Substitutions in a nanobody against a methionine-tRNA ligase

A proline in a surface loop, with a glutamate just before it, lay at the centre of this site. The target was methionine-tRNA ligase from Candidatus Roizmanbacteria (possibly just one domain of it), and the binder was a 112-residue nanobody. Nothing here was measured: the structures and all effects on binding were computed.

Target sequence: MDKNTIGFKDFEKLDLRIGEVKDATPVEGSRKLMMLTVDFGTYREPATILAGILEIYNKEDVVGKKFIFVANLEPKEMAGALSNGMMLAADVENEPFLLEVPQKLANGSQVC

Starting nanobody: EVQLVESGGGLVQAGGSLRLSCVASGILLDKNQVAWYRQPPGNERDWVATIIGDLTFYADSVKGRFTVSRDNAKNTLYLQMNSLEPEDTATYYCWDVRNRIWGQGTLVTVSS

Here is the predicted structure of the unmutated complex.
């Protein structure tokens, strides 16, 4: 299904940031959700972000690594836990594949 | 109803130390993210420090001088402030990330 064309001003609404995963734990009662503690550097408070990656990835696959996050989503409750953002991942046949970014990128860097 | 009450502010000489407390009610600090912010006179509120689980995070301007900690039995968040500088003069607030609630604040004045 094709999505409609958007203007650049629509894209500018997204706050895309490099984040480093500092901790990752399964969400109790969920088969899919991992709770990520994400560090966005010293100018932005860290965030707890839920990602549906548990069936494929474990803590060691993500902790200490950097990814792209949407940092300005409305908080959303999932399986009794609160998510304050979204990890970007590739969706291939309904499975998430993580998109790790280089370690040299500073936490909290803007992505555009 | 969630309530955050800060205390421990006051007047202190540069180089001195002060410990702030934030007593929470209506939430459990070991299940919720509560952070320290500060508002210098005439300026916006700036993030200072956050504790999530056993991980601590600090703004660059306070790293190495401030220590955030939590006493779960007293449901109290602490901010130990050492090597205080006049630039640390501000009203200090607790912020409950989940409920989007501020405490009333406690004023810290650092004299030269």
């Amino acid at each position: 299904m094709d999505k409609n064309t958007i203007g650049f001003k629509d894209f500018e609404k997204l706050d895309l940031r490099i984040g480093e995963v500092k901790d990752a734990t399964p969400v109790e009662g969920s088969r899919k959700l991992m709770m990520l503690t994400v560090d966005f550097g010293t100018y932005r408070e860290p965030a707890t972000i839920l990602a549906g990656i548990l069936e494929i990835y474990n803590k060691e696959d993500v902790v200490g690594k950097k990814f792209i996050f949407v940092a300005n989503l409305e908080p959303k409750e999932m399986a009794g836990a609160l998510s304050n953002g979204m990890m970007l991942a590739a969706d291939v046949e309904n499975e998430p594949f993580l998109l790790e970014v280089p370690q040299k990128l500073a936490n909290g860097s803007q992505v555009c | 109803e969630v309530q955050l009450v800060e205390s421990g502010g006051g007047l202190v000489q540069a180089g001195g130390s002060l410990r702030l407390s934030c007593v929470a009610s209506g939430i459990l600090l070991d299940k919720n993210q509560v952070a320290w912010y500060r508002q210098p006179p005439g300026n916006e509120r700036d993030w200072v420090a956050t504790i999530i689980g056993d991980l601590t995070f600090y703004a660059d301007s306070v790293k190495g001088r401030f220590t955030v900690s939590r006493d779960n039995a007293k449901n109290t968040l602490y901010l130990q402030m050492n090597s205080l500088e006049p630039e640390d003069t501000a009203t200090y607030y607790c912020w409950d990330v989940r409920n989007r609630i501020w405490g009333q604040g406690t004023l810290v004045t650092v004299s030269s």

Residues are numbered sequentially along each chain, with no antibody scheme. At the start, that target proline, Pro46, was surrounded by the binder's Trp47, Thr50, Ile52 and Phe57, and its backbone was hydrogen bonded to the binder's Gln33. The target's Glu45 lay against binder Tyr37 and Trp47. Further out, Leu55 of CDR2 touched target Lys22, framework Asp60 touched target Thr42, and Arg98 of CDR3 formed a salt bridge with target Glu77.

Each design made one substitution in the working design, meaning the best so far, and was compared with it.

1. The takeaway for F57Y was that predicted binding deteriorated sharply. In CDR2, Phe57 had rested against the target's Lys22, Thr37, Asp39 and Pro46. With tyrosine, the binder could not be placed reliably, so there were no new contacts to inspect. Tyrosine adds only a hydroxyl, which suggested that this snug spot had little tolerance for extra bulk or polarity on the ring. Phe57 stayed.

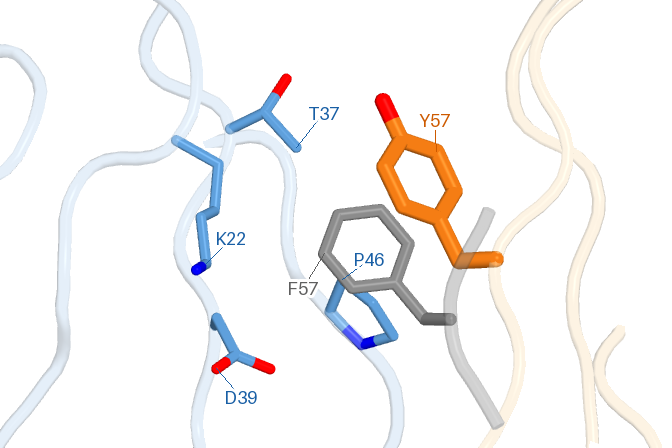
F57Y, with the old side chain in gray, the new one in orange, and target Lys22, Thr37, Asp39 and Pro46 in blue. These views use one predicted model apiece and draw its polar contacts as dashes; the text counts only contacts that most of the models share.

2. Q33N, in CDR1, was a predicted regression from the working design. Gln33 had hydrogen bonded to the backbone of the target's Pro46, and the asparagine variant had no dependable binding position. Asparagine carries the same amide on a chain one carbon shorter, so it may have lacked the reach. Glutamine was kept.

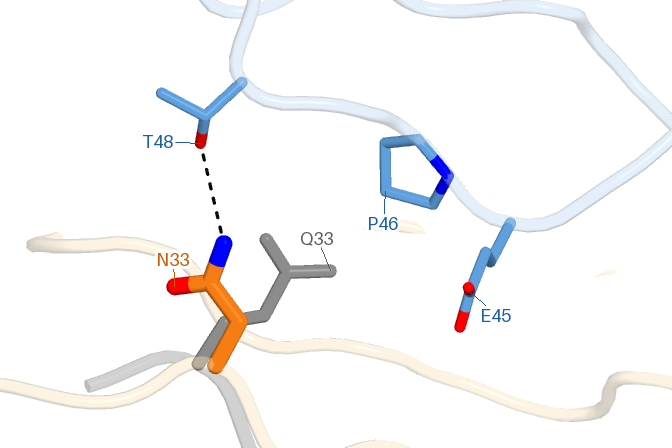
Q33N beside target Glu45, Pro46 and Thr48.

3. The binder was changed by L55N, and what followed was a large impairment of modelled binding. Leu55, in CDR2, had leaned on the target's Lys22, whose long hydrocarbon stem can offer a greasy surface despite the charged tip. Asparagine is similar in shape but polar, and probably made a poor partner for that surface. How this variant would sit on the target was uncertain, and it was dropped.

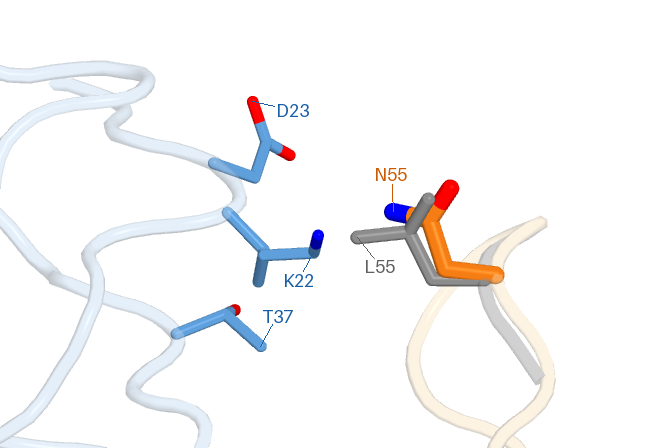
L55N laid onto the earlier design's pose, near target Lys22, Asp23 and Thr37.

4. With A59Y, predicted target engagement improved relative to the working design. Ala59 in CDR2 had made no lasting contact, whereas the tyrosine lay against the target's Tyr43. The binder's Asp60 traded its close contact with target Thr42 for a backbone-to-backbone hydrogen bond to that residue. Binder Trp47 also reached Tyr43, and binder Leu55 reached target Thr37. The ring plausibly covered unused aromatic surface and helped seat the neighbouring residues. A59Y was carried forward.

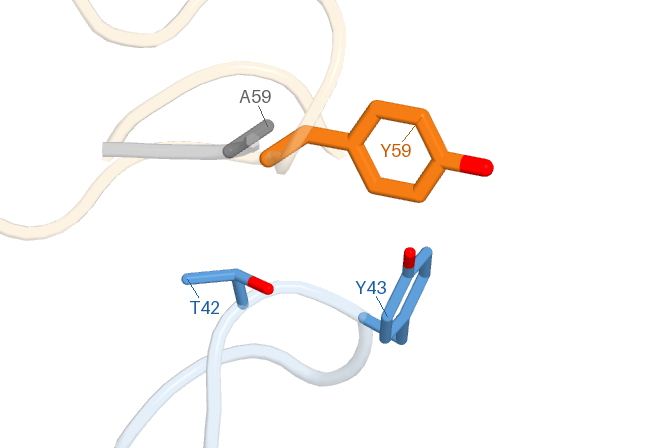
A59Y with target Thr42 and Tyr43.

5. For I52V, the takeaway was a steep deterioration in computed binding. Ile52 of CDR2 had fitted against the target's Thr37 and Pro46, and with valine no trustworthy arrangement of the complex emerged. Valine is also branched and hydrophobic but has one carbon fewer, so filling this space completely seemed to matter. Ile52 stayed.

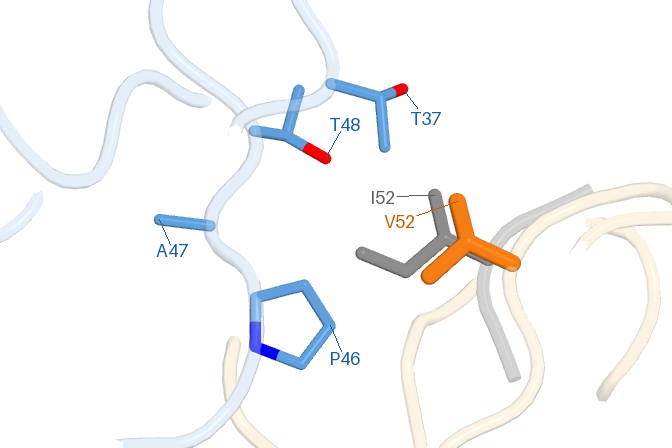
I52V among target Thr37, Pro46, Ala47 and Thr48.

6. R100M, in CDR3, was a predicted improvement on the working design. Arg100 had only grazed the target's Pro75, and methionine made no consistent contact, so the contacts did not explain the gain. Removing a charge that had no partner on the target may have helped, but that was only a guess. Met100 joined Tyr59 in the working design.

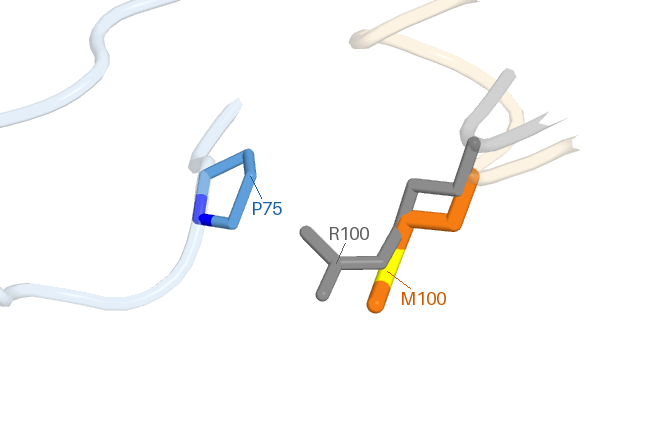
R100M near target Pro75.

7. Changing the binder by L55V led to a large impairment of predicted binding. By now Leu55 touched both Lys22 and Thr37 of the target, and valine held on to neither. Taken with the asparagine result, this suggested that the position needed enough length as well as a nonpolar side chain. Leucine was retained.

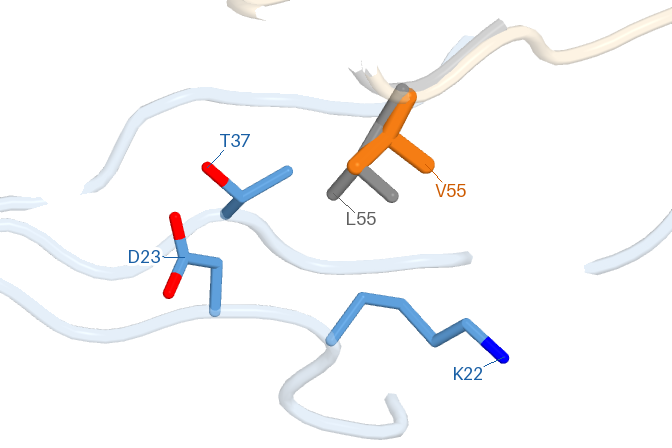
L55V with target Lys22, Asp23 and Thr37.

8. Modelled engagement with Y58N was greatly reduced relative to the working design. Tyr58 in CDR2 had merely brushed the target's Thr42, and asparagine had no stable contact, but other things moved. The binder's Tyr59 slid from target Tyr43 to Thr42, binder Asp60 lost its backbone bond to Thr42, and binder Gln33 lost a hydrogen bond it had been making to target Thr48. Tyr58 may therefore have been bracing its neighbours, and it was kept.

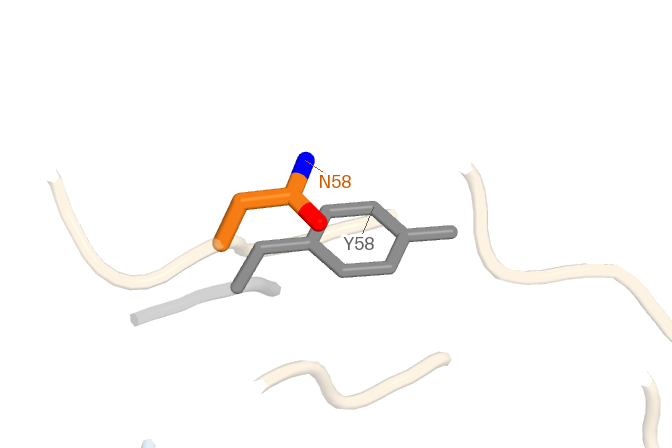
Y58N, with no target residue close enough to draw.

9. The takeaway for V97R was that predicted binding improved. Val97, in CDR3, had touched the target's Leu82. Arginine gave that up, formed a salt bridge with target Glu45, and lay along Pro75 and Asn84. The likely benefit was a positive partner for the central glutamate, delivered on a side chain long enough to touch more surface on the way. Arg97 joined Tyr59 and Met100.

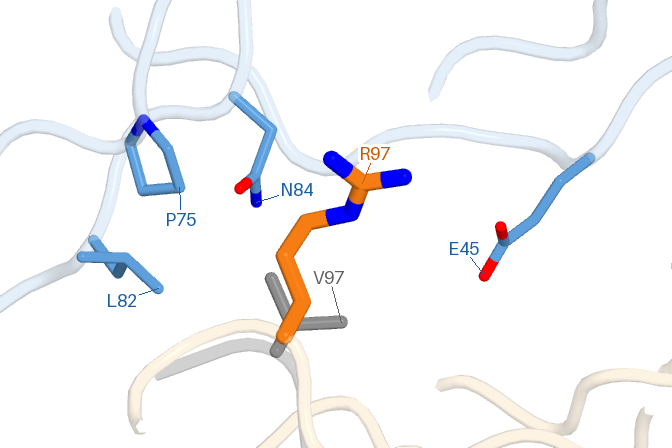
V97R with target Glu45, Pro75, Leu82 and Asn84.

10. T50V, in CDR2, was a major predicted regression from the working design. Both threonine and valine touched the target's Pro46, but the surroundings changed. The binder's Leu55 traded target Thr37 for Asp23, its Phe57 lost target Asp39, and its Tyr59 slipped from target Tyr43 to Thr42. A new hydrogen bond from binder Trp47 to the backbone of target Arg44 did not compensate. Valine replaces threonine's hydroxyl with a methyl, so the hydroxyl may have helped hold this face in register. Thr50 stayed.

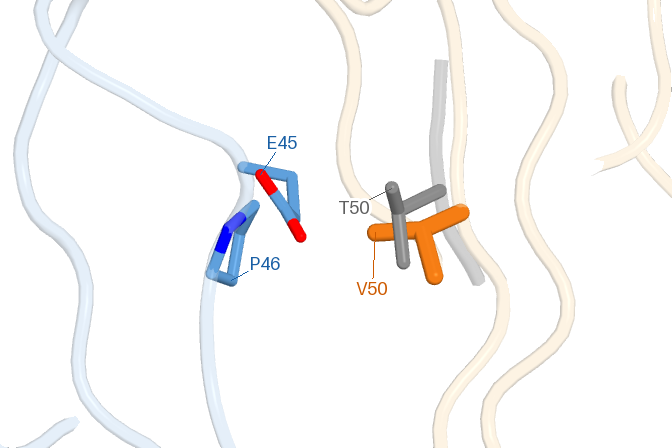
T50V beside target Glu45 and Pro46.

11. The binder was changed by Q33E, with essentially no net effect on computed binding. Gln33 had by then been hydrogen bonding to both the target's Glu45 and the Pro46 backbone. Glutamate, which normally cannot donate hydrogen bonds, turned instead to the backbone and side chain of target Thr48, while the binder's Arg97 took over bonding to the Pro46 backbone. The new bonds apparently balanced the old. With nothing gained, Gln33 remained.

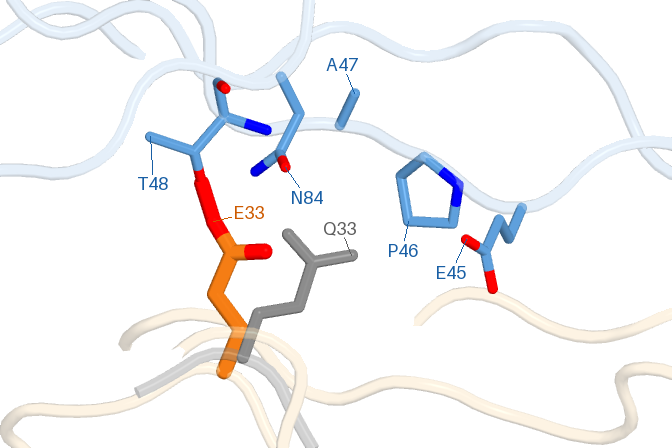
Q33E with target Glu45, Pro46, Ala47, Thr48 and Asn84.

12. With L28I, predicted engagement was comparable to that of the working design. Neither leucine nor isoleucine at this CDR1 position made lasting contact with the target. That fitted a conservative exchange outside the binding surface, and it was not carried forward.

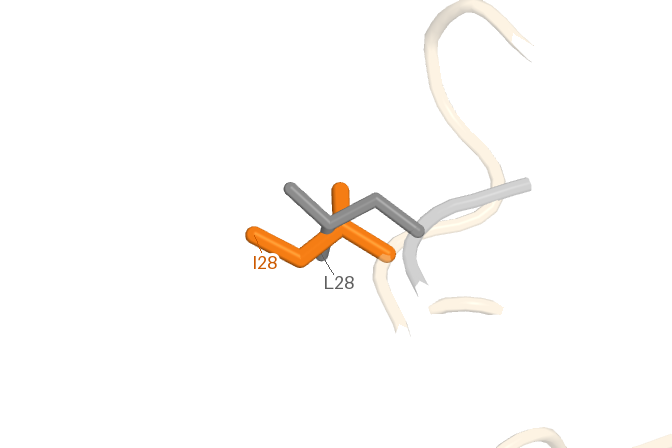
L28I, with no target residue within drawing range.

13. For V34L, the takeaway was that modelled binding held steady. This CDR1 residue sat next to Gln33 in the sequence, but neither valine nor leucine engaged the target consistently. The nanobody seemed to absorb the extra carbon without consequence for the interface, and Val34 was left in place.

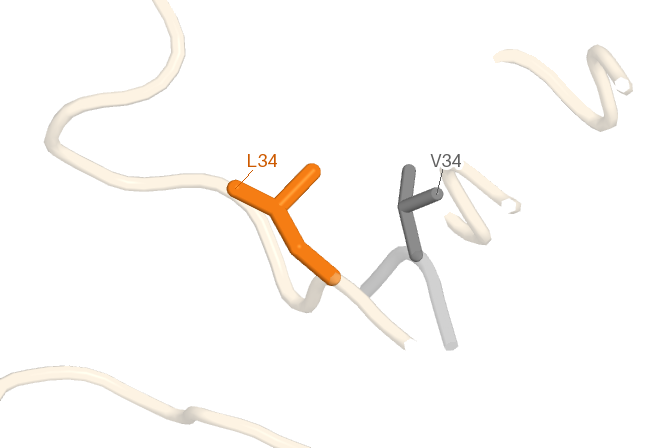
V34L, with no target residue near enough to show.

14. L55I brought no real predicted change from the working design. Leucine had touched the target's Lys22 and Thr37, and isoleucine kept only Lys22. Because valine had lost both and fared far worse, a nonpolar side chain large enough to reach the lysine looked like the main requirement. Leu55 stayed.

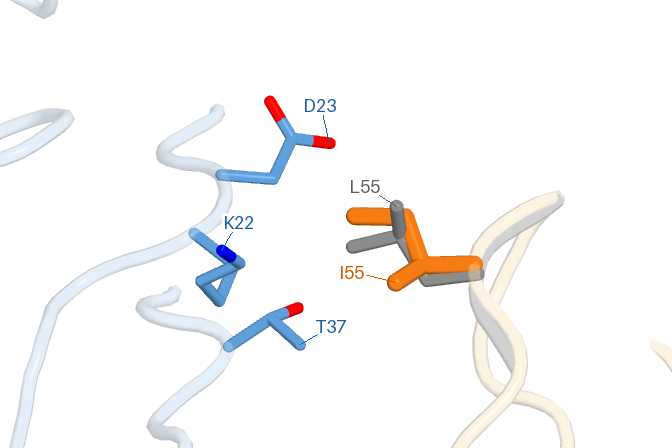
L55I near target Lys22, Asp23 and Thr37.

15. The binder was changed by F57W, and impairment of predicted binding followed. Tryptophan kept phenylalanine's contacts with the target's Lys22, Thr37, Asp39 and Pro46, and even added a hydrogen bond to Asp39. However, the binder's Leu55 lost both Lys22 and Thr37, so the larger ring may have crowded out its neighbour. Tyrosine had done worse despite being smaller than tryptophan, so size alone was not the explanation, and the shape and polarity of the ring probably counted too. Phe57 was kept.

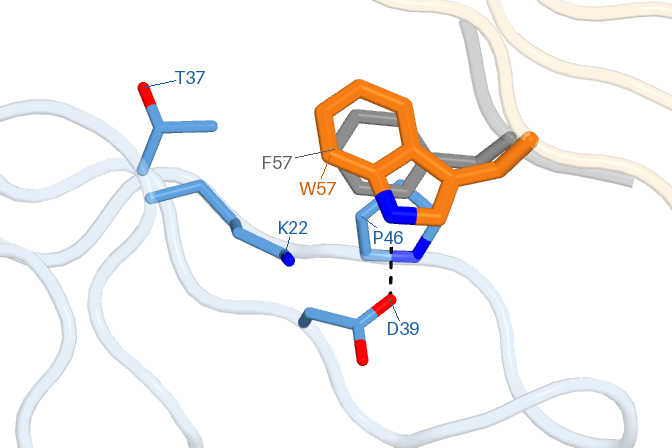
F57W against target Lys22, Thr37, Asp39 and Pro46.

16. Computed engagement with L55D was much reduced relative to the working design. Aspartate lost leucine's contacts with the target's Lys22 and Thr37, formed no salt bridge with the lysine, and the whole binder shifted. Its Ala35 and Tyr37 made new contacts around target Arg44 and Glu45, while its Thr50, Ile52 and Phe57 came away from target Pro46, Thr37 and Asp39, respectively. Lys22 evidently served better as a nonpolar surface than as a charge partner, and the nearby target Asp23 may also have repelled an acid. The substitution was dropped.

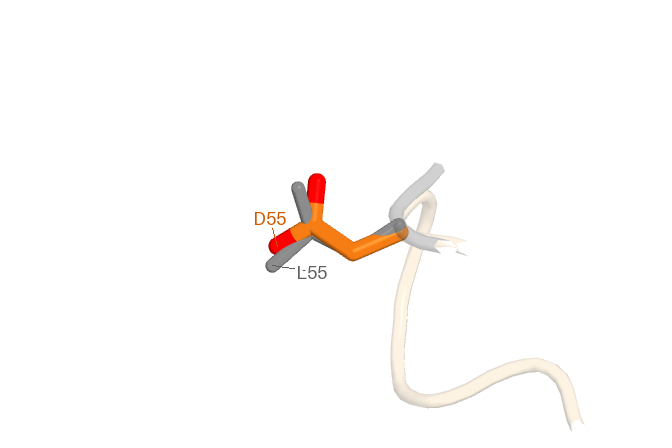
L55D, with the old binder laid onto the new pose and no target residue close enough to draw.

17. Y58N came up again, now with Arg97 present, and the takeaway was a severe deterioration in predicted binding. The tyrosine's faint contact with target Thr42 disappeared. As before, the binder's Tyr59 left target Tyr43 and its Asp60 lost the backbone bond to Thr42. This time binder Leu55 also lost target Thr37, and binder Arg97 came close to the like-charged target Arg44. The repeated losses at positions 59 and 60 supported a bracing role for Tyr58, which stayed.

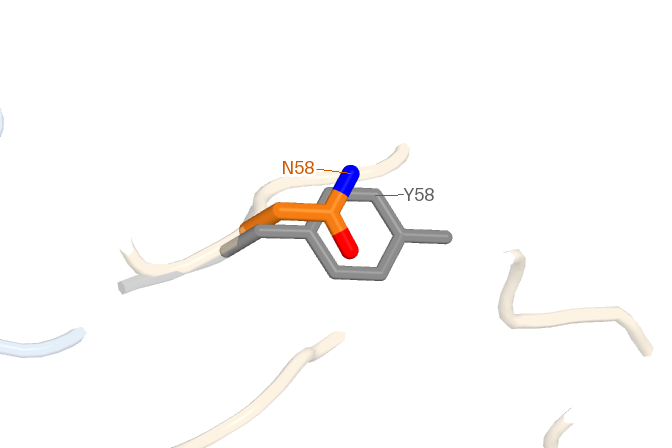
Y58N in the later background, with no target residue near enough to show.

18. Q33K was a large predicted regression from the working design. Lysine kept glutamine's hydrogen bond to the target's Pro46 backbone but lost the one to Glu45, and formed no salt bridge in its place. That alone hardly explained so large a drop. A positive charge near the binder's own Arg97 may have been unwelcome, and the tolerance of glutamate but not asparagine suggested that length mattered too. Gln33 was retained.

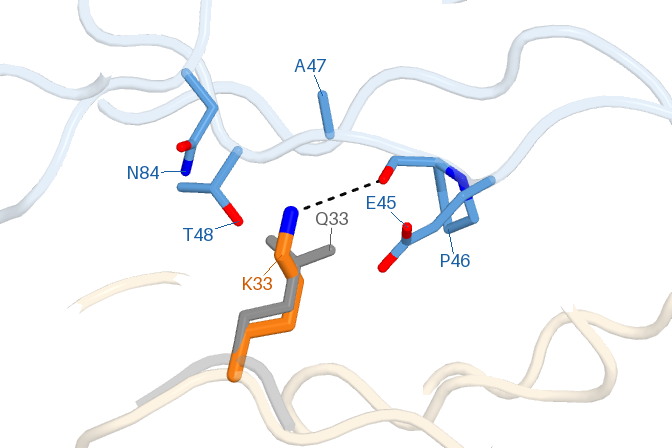
Q33K with target Glu45, Pro46, Ala47, Thr48 and Asn84.

19. The binder was changed by R97A, and what followed was impairment of modelled binding. Alanine lost the salt bridge with the target's Glu45 and the contacts with Pro75 and Asn84, and only skimmed Leu82. The binder's Gln33 gained a hydrogen bond to the target's Thr48 backbone and its Met100 reached Leu82, but these did not make up the difference. Arginine had now outperformed both valine and alanine, consistent with a need for its charge and reach, and it stayed.

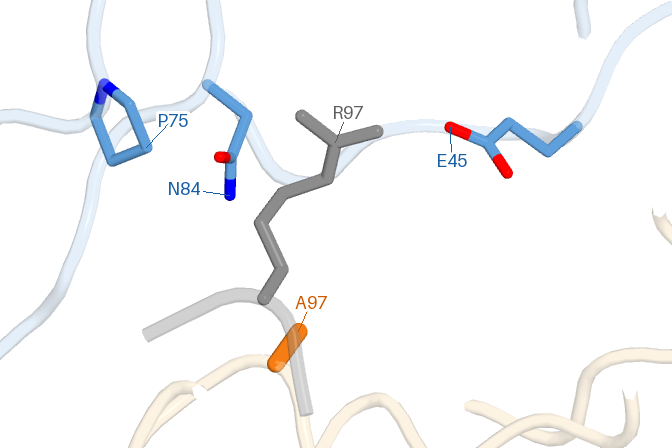
R97A near target Glu45, Pro75 and Asn84.

The best design overall was the one reached in design 9, carrying A59Y, V97R and R100M. Its interface was modelled with confidence, and it was predicted to bind far better than the starting nanobody.

Final sequence: EVQLVESGGGLVQAGGSLRLSCVASGILLDKNQVAWYRQPPGNERDWVATIIGDLTFYYDSVKGRFTVSRDNAKNTLYLQMNSLEPEDTATYYCWDRRNMIWGQGTLVTVSS

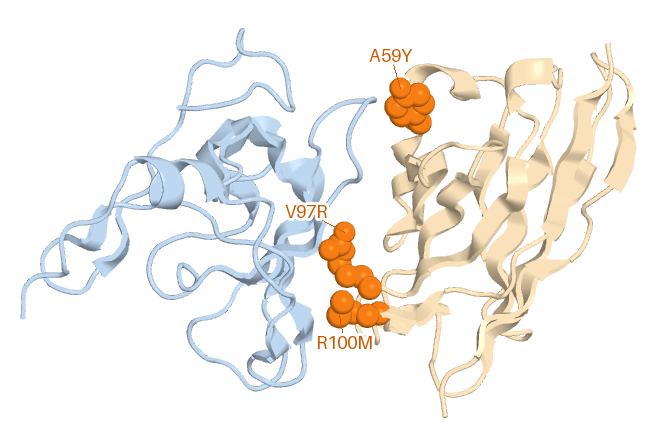
The whole final complex, with the target in pale blue, the binder in pale orange, and the side chains that differ from the start as orange spheres.

For this target, the predictions favored a close, mostly nonpolar fit over the patch formed by its Pro46, Thr37 and Lys22. On the binder that meant isoleucine at 52, phenylalanine at 57, leucine or isoleucine at 55, and threonine at 50 with its hydroxyl intact. The target's Glu45 was best served by polar partners: arginine at 97 for a salt bridge and glutamine at 33 for a hydrogen bond, although glutamate at 33 did about as well by turning to target Thr48.

At the edges, the predictions favored tyrosine at 59 against target Tyr43, tyrosine at 58 as its likely support, and methionine over arginine at 100 for reasons that remained unclear. The binder's Tyr37 and Trp47 lay against Glu45, its Asp60 bonded to target Thr42 and Tyr43, and its Arg98 paired with target Glu77, but none of these was varied.

The changes to avoid, by these predictions, were shorter side chains at binder positions 33, 52, 55 and 97, polar or acidic ones at 55, lysine at 33, valine at 50, asparagine at 58, and tyrosine or tryptophan at 57. Around the central proline, even one atom added, removed or exchanged could carry a large predicted cost.